Q: The target is a SiaC family regulatory phosphoprotein domain-containing protein from Reichenbachiella.

Target sequence: MEKFLSTPSHTTPYIYFNPEDELLEMKGNSTLVNAREVFGELYQALGNFKKSIYPKLQVNIQLDYFNTSTYKCLLETMIYLKEMKSAGKSIVVNWYYSMEDEDALEQGEDIAQLSGMHLNLVGV

Starting minibinder: LTIERIVRSIRRLIENSDDEDDREELEEILSLAEAALHGGDEAEVRERFALVVFGPDVLPDALAQ

Computed backbone of the complex, before any changes:
Amino acid sequence: MEKFLSTPSHTTPYIYFNPEDELLEMKGNSTLVNAREVFGELYQALGNFKKSIYPKLQVNIQLDYFNTSTYKCLLETMIYLKEMKSAGKSIVVNWYYSMEDEDALEQGEDIAQLSGMHLNLVGV
Amino acid sequence: LTIERIVRSIRRLIENSDDEDDREELEEILSLAEAALHGGDEAEVRERFALVVFGPDVLPDALAQ
Repeated sequence: MEKFLSTPSHTTPYIYFNPEDELLEMKGNSTLVNAREVFGELYQALGNFKKSIYPKLQVNIQLDYFNTSTYKCLLETMIYLKEMKSAGKSIVVNWYYSMEDEDALEQGEDIAQLSGMHLNLVGV
Repeated sequence: LTIERIVRSIRRLIENSDDEDDREELEEILSLAEAALHGGDEAEVRERFALVVFGPDVLPDALAQ
């Protein structure tokens, strides 16, 4: 089954996607001018997962800083996950935010509202 | 999203931007959004914000309200 790994840098987040682990994980910062250079490969892997028999995915996201290019990619990802959940897969999304950063909480709320995907908002 | 939430969202995106062209576009939208709080055109603000966060062919239900 197709997997994906992005190695973190000061502008790119850590991304780990492995359907055999039932896990998609994103951490760090994402400030690439064109975040599609990273997220495009993830979308292909998620497309194969959507068509597969794998019934379940846990998604953990903790992005401290991200730009408009990443915001677009995150919304596309959440809409895709919502489609999978509506089609019967068990998709759980945990959005982690620093409790010192109230605006990060609002950002998670906005993404949930704009995408239609339920996010568990977890203060850390 | 309310216009007030759009203003706060744009301000955070400006803070996180490393790209001058992106920042200039966001600042234009912020100026429009602040004017909309005082009776300006909300429809233009929502349309421009949707282009920033979704791209040219999407208007989500939350922004259409």

A: All structures and binding effects here are computed and would need experimental confirmation.

Q: The first round mutates binder aspartate 61 to arginine. Is it likely to gain or lose affinity?

A: Asp61, in helix 4, has no steady target contact. The variant is likely to gain a lot of affinity and becomes the reference, the design that further mutations build on. The binder shifts, and Arg61 forms salt bridges with target Glu76 and Glu83 while lying against Ile79 and Tyr80. Those interactions probably outweigh repulsion from nearby target Lys50.

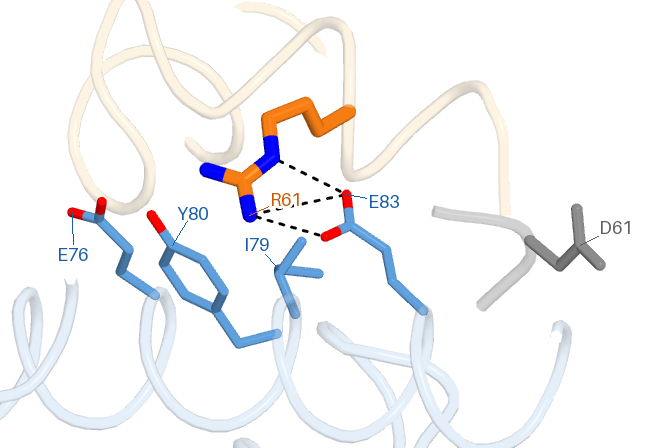
Aspartate 61 (gray, old binder overlaid on the new pose) to arginine (orange), with target Glu76, Ile79, Tyr80 and Glu83 in blue. Dashes in these pictures mark polar contacts in a single prediction; some don't hold up in repeat predictions, and the text doesn't count them.

Q: Does phenylalanine 54 to methionine, with arginine 61 to alanine, bind better or worse than the reference?

A: Phe54, in helix 3, rests on target Leu75, Ile79 and Leu114, and Arg61 bridges the two glutamates. Predicted binding is far worse. Met54 misses Ile79, Ala61 makes no lasting contact, and the pose moves. Either loss could be responsible.

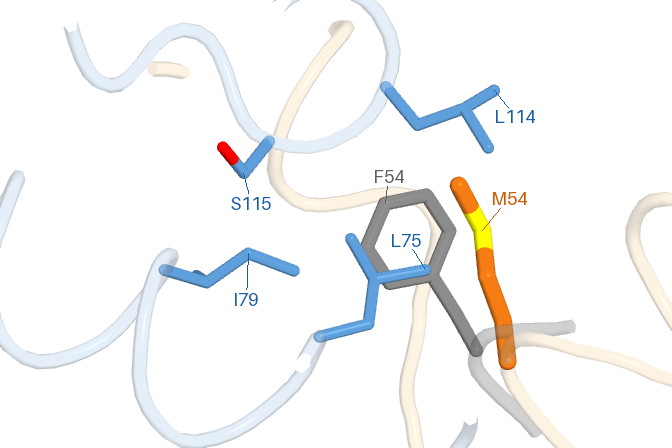
Phenylalanine 54 to methionine, with target Leu75, Ile79, Leu114 and Ser115.

Q: With aspartate 18 to tyrosine, does the binder hold on as well as before?

A: Asp18, in a loop, hydrogen-bonds to target Asn67. The variant is predicted to hold less well. Tyr18 lies against target Thr31 instead, apparently a poor exchange for that bond.

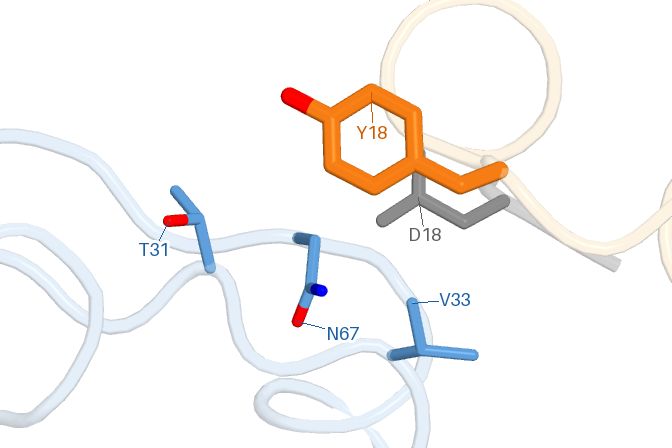
Aspartate 18 to tyrosine, with target Thr31, Val33 and Asn67.

Q: Tighter or looser after leucine 13 to serine?

A: Leu13, in helix 1, touches target Thr68 and Tyr71. Predicted binding hardly changes. Ser13 gives up the packing but keeps a backbone hydrogen bond to Thr68, suggesting that the leucine side chain adds little.

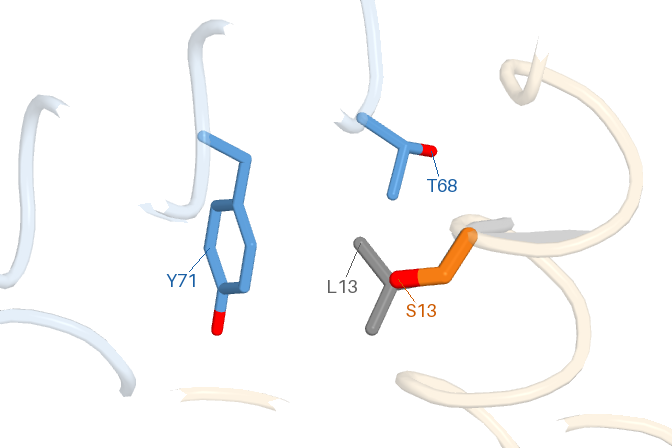
Leucine 13 to serine, with target Thr68 and Tyr71.

Q: How does valine 58 to arginine affect affinity?

A: Val58, in helix 4, sits against target Glu76 and Ile79. Computed affinity falls sharply. Arg58 touches only Ile79 and forms no salt bridge with Glu76, so the long side chain probably fits poorly.

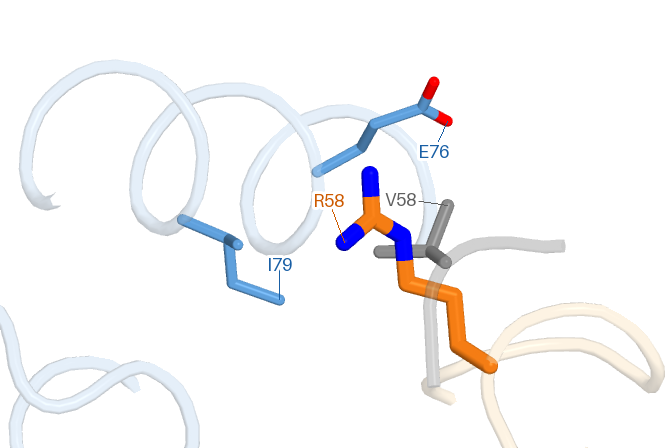
Valine 58 to arginine, with target Glu76 and Ile79.

Q: Is leucine 1 to phenylalanine, with leucine 13 to valine, likely to gain or lose affinity?

A: Leu1, at the binder's tip, touches target Asp110, Gln113 and Leu114, while Leu13 meets Thr68 and Tyr71. Likely neither; predicted affinity holds. Phe1 loses Leu114, Val13 keeps both partners, and binder Ser9 gains a hydrogen bond to Asp110. Both positions seem tolerant.

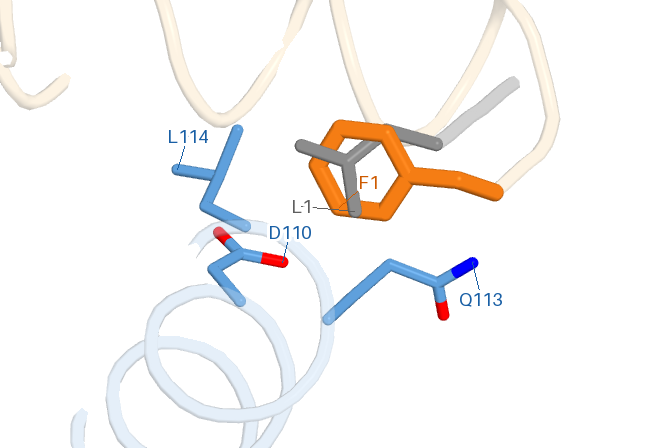
Leucine 1 to phenylalanine, with target Asp110, Gln113 and Leu114.

Q: Suppose I order aspartate 18 to leucine with phenylalanine 54 to asparagine. Better or worse?

A: Asp18 bonds to target Asn67, and Phe54 covers the hydrophobic patch around target Leu75. Expect far worse binding. The pose shifts, Leu18 meets target Thr31, and Asn54 only grazes Leu75. A small polar residue probably suits that patch badly, though the lost Asn67 bond may also count.

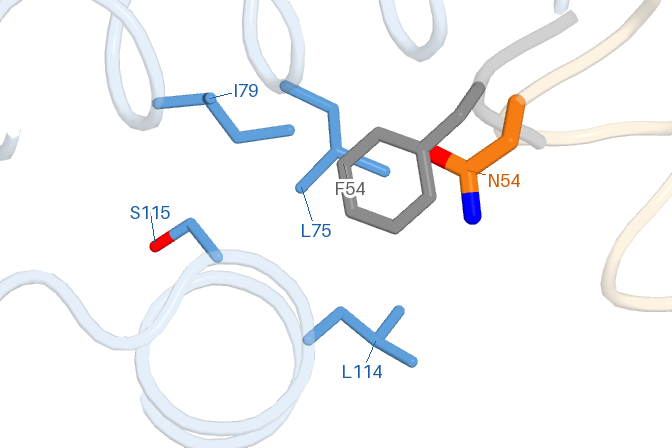
Phenylalanine 54 to asparagine, with target Leu75, Ile79, Leu114 and Ser115.

Q: Does the binder hold on as well after arginine 61 to glutamate?

A: Arg61 pairs with target Glu76 and Glu83. The modelled hold is much weaker. Glu61 finds no stable partner and the binder moves, consistent with an acid facing an acidic surface.

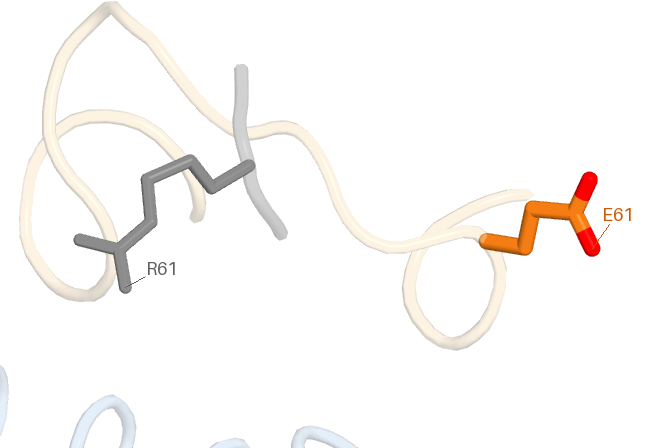
Arginine 61 to glutamate, with the old binder overlaid on the new pose and no target residue near enough to draw.

Q: Tighter or looser after aspartate 18 to arginine and arginine 61 to leucine?

A: Asp18 engages target Asn67, and Arg61 the glutamate pair. Much looser, by prediction. Arg18 hydrogen-bonds to target His10 and Thr31 and touches Thr11, but Leu61 has no steady contact. The new loop contacts apparently cannot cover the losses.

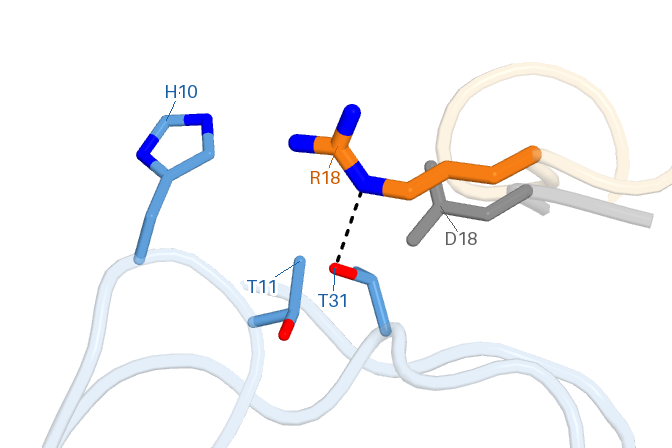
Aspartate 18 to arginine, old binder overlaid on the new pose, with target His10, Thr11 and Thr31.

Q: What is the effect of arginine 5 to lysine with phenylalanine 54 to tyrosine?

A: Arg5, in helix 1, forms salt bridges with target Glu106, Glu109 and Asp110, and Phe54 sits on the hydrophobic patch. Predicted affinity decreases greatly. Lys5 keeps the bridges but loses arginine's packing and its hydrogen bond to the Glu106 backbone. Tyr54 keeps the patch and bonds to the backbone of target Leu114, while helix 4 loses some packing. Accommodating the hydroxyl may be costly, but this round cannot separate the mutations.

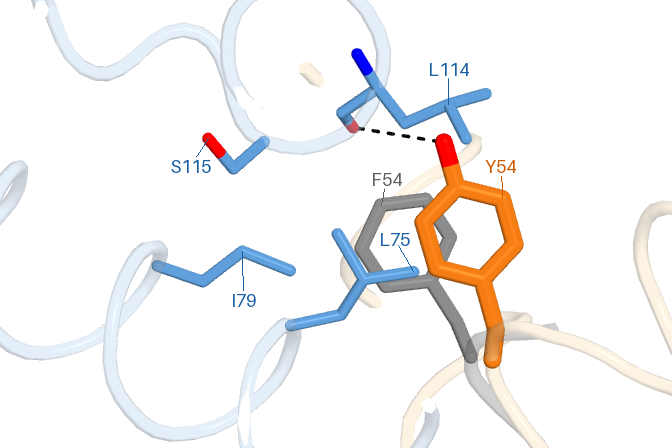
Phenylalanine 54 to tyrosine, with target Leu75, Ile79, Leu114 and Ser115.

Q: Is valine 58 to phenylalanine likely to gain or lose affinity?

A: Val58 contacts target Glu76 and Ile79. A large loss is predicted. Phe58 touches the same pair, but binder Leu13 and Asn16 lose hydrogen bonds to target Thr68 and Tyr65. The ring's bulk may disturb how the binder sits.

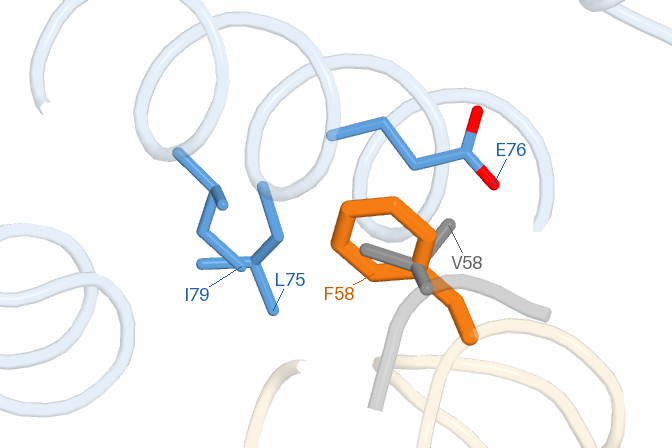
Valine 58 to phenylalanine, with target Leu75, Glu76 and Ile79.

Q: Better or worse with aspartate 18 to glutamine and phenylalanine 54 to arginine?

A: Asp18 bonds to target Asn67, and Phe54 lies on Leu75, Ile79 and Leu114. Computed binding is far worse. In a shifted pose, Gln18 just brushes target Thr31, and Arg54 skims Lys72, Leu75 and Leu114. Charge on a hydrophobic patch is one plausible cause, and the missing loop bond another.

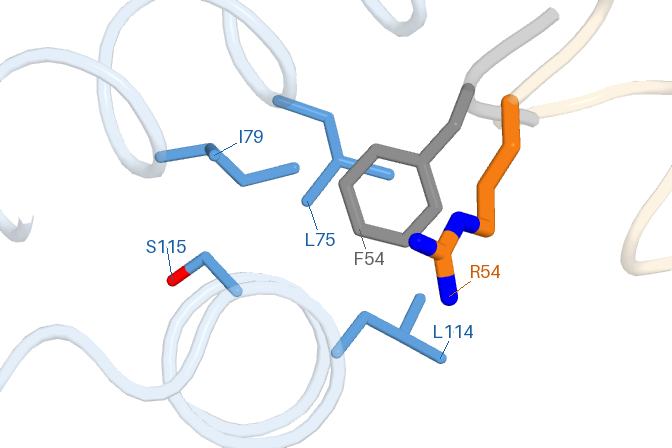
Phenylalanine 54 to arginine, with target Leu75, Ile79, Leu114 and Ser115.

Q: Does aspartate 18 to methionine, with arginine 61 to threonine, hold on as well?

A: Asp18 reaches target Asn67, and Arg61 reaches Glu76 and Glu83. The predicted hold is far weaker. Met18 settles against target Thr11 and Thr31, the pose changes, and Thr61 makes no lasting contact, probably being too short and uncharged. Both mutations may contribute.

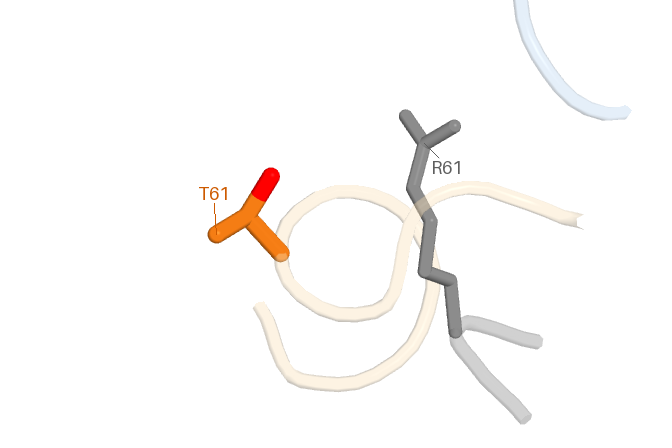
Arginine 61 to threonine, with the old binder overlaid on the new pose and no target residue near enough to draw.

Q: Tighter or looser after arginine 12 to glutamine and alanine 62 to serine?

A: Arg12, in helix 1, forms a salt bridge with target Asp103 and touches Gln107; Ala62, in helix 4, touches target Ile79. Expect much looser binding. Gln12 hydrogen-bonds to Asp103 and Glu106, Ser62 leaves Ile79, and binder Arg61 loses its Glu76 bridge. Lost charge pairing and lost nonpolar packing could each matter.

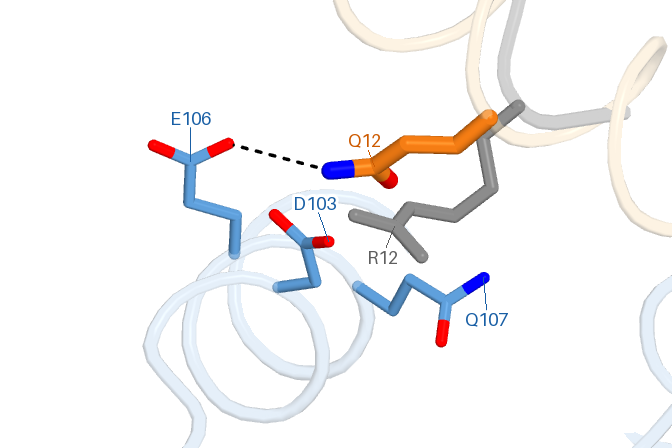
Arginine 12 to glutamine, with target Asp103, Glu106 and Gln107.

Q: How do leucine 13 to proline and valine 58 to asparagine affect affinity?

A: Leu13 meets target Thr68 and Tyr71, and Val58 meets Glu76 and Ile79. Predicted affinity drops steeply. The pose is too uncertain to read contacts from. Proline may disrupt helix 1, and asparagine may suit Ile79 poorly.

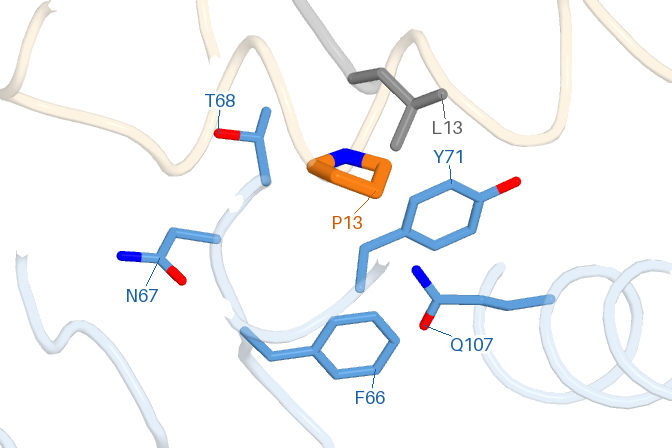
Leucine 13 to proline, with target Phe66, Asn67, Thr68, Tyr71 and Gln107.

Q: Is leucine 1 to methionine, with serine 31 to proline, likely to gain or lose affinity?

A: Leu1 lies against target Asp110, Gln113 and Leu114; Ser31, in helix 2, has no regular target partner. A gain is predicted, and this becomes the reference, with Arg61 retained. Met1 keeps those contacts and adds a hydrogen bond from its backbone to Gln113, while binder Asp22 gains packing against target Lys72. Pro31 stays off the target but could act through the binder's shape, so neither mutation gets sole credit.

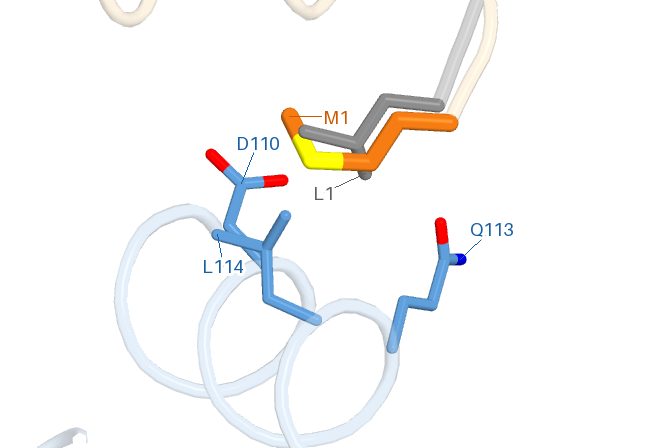
Leucine 1 to methionine, with target Asp110, Gln113 and Leu114.

Q: Is methionine 1 to tyrosine, with valine 58 to histidine, better or worse than that reference?

A: Met1 touches target Asp110, Gln113 and Leu114, and Val58 touches Glu76 and Ile79. Modelled binding is far worse. Both replacements keep the packing, and His58 adds a hydrogen bond to Glu76, but Tyr1 lacks the one to Gln113. Excess bulk at 58 would fit the earlier rounds, though it is not isolated here.

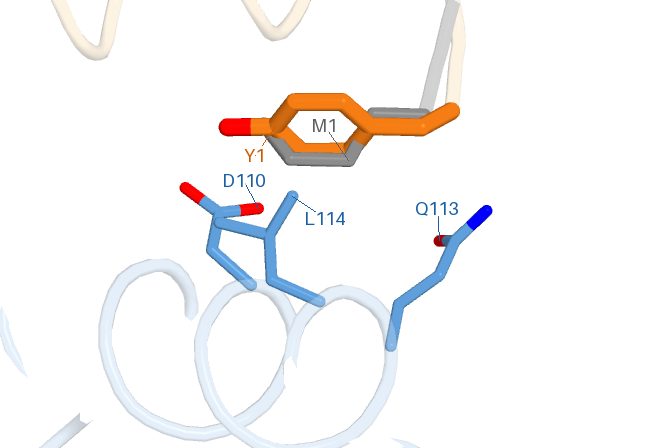
Methionine 1 to tyrosine, with target Asp110, Gln113 and Leu114.

Q: Does arginine 5 to lysine, with valine 53 to leucine, hold on as well?

A: Arg5 engages target Glu106, Glu109 and Asp110; Val53, in helix 3, touches target Tyr71 and Leu75. It is predicted to hold about as well. Lys5 bridges all three acids, and Leu53 also reaches target Leu114. This hints that Tyr54 was the costlier mutation in the earlier pairing with Lys5.

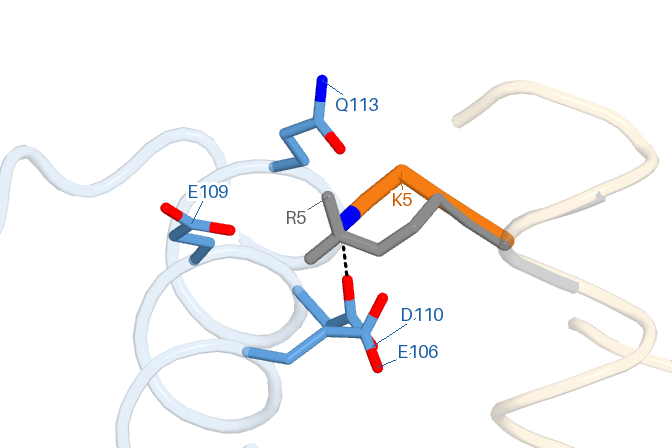
Arginine 5 to lysine, with target Glu106, Glu109, Asp110 and Gln113.

Q: Tighter or looser after arginine 8 to histidine and phenylalanine 49 to methionine?

A: Arg8, in helix 1, forms a salt bridge with target Glu106; Phe49, in helix 3, touches target Leu114. Neither, really, in the prediction. His8 hydrogen-bonds to Glu106 and Met49 scarcely reaches Leu114, suggesting that both original contacts are secondary.

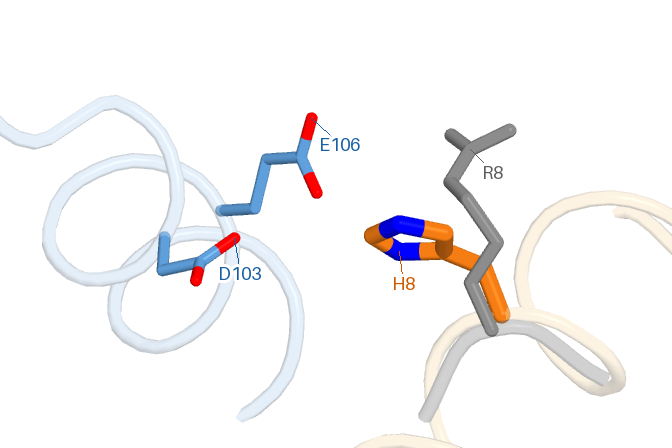
Arginine 8 to histidine, with target Asp103 and Glu106.

Q: Which design ranks highest overall?

A: The one carrying leucine 1 to methionine, serine 31 to proline and aspartate 61 to arginine. It has a confidently modelled interface and far better predicted binding than the start.

Its sequence: MTIERIVRSIRRLIENSDDEDDREELEEILPLAEAALHGGDEAEVRERFALVVFGPDVLPRALAQ

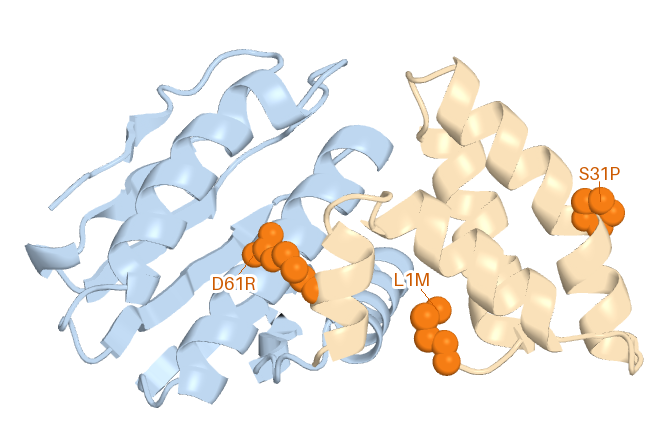
The whole complex, target pale blue and binder pale orange, with side chains that differ from the start as orange spheres.

Q: What does this target want from a binder?

A: The predictions favor positive charges facing its two acidic areas, with hydrophobic packing between them. The clearest case is binder Arg61 against target Glu76 and Glu83. On helix 1, they favor arginine or lysine at 5 near target Glu109 and Asp110, and probably Arg12 near Asp103.

They also favor compact Val58 against target Ile79, Asp18 bonding to target Asn67, and Phe54 on target Leu75, Ile79 and Leu114, although the evidence for positions 5, 12 and 54 comes only from paired mutations. Met1 and Pro31 are favored together, and binder positions 8, 13, 49 and 53 allow some variation.

The predictions argue against acidic or uncharged residues at 61, bulk at 58, trading away the hydrogen bond at 18 and, less certainly, polar groups at 54 or proline at 13.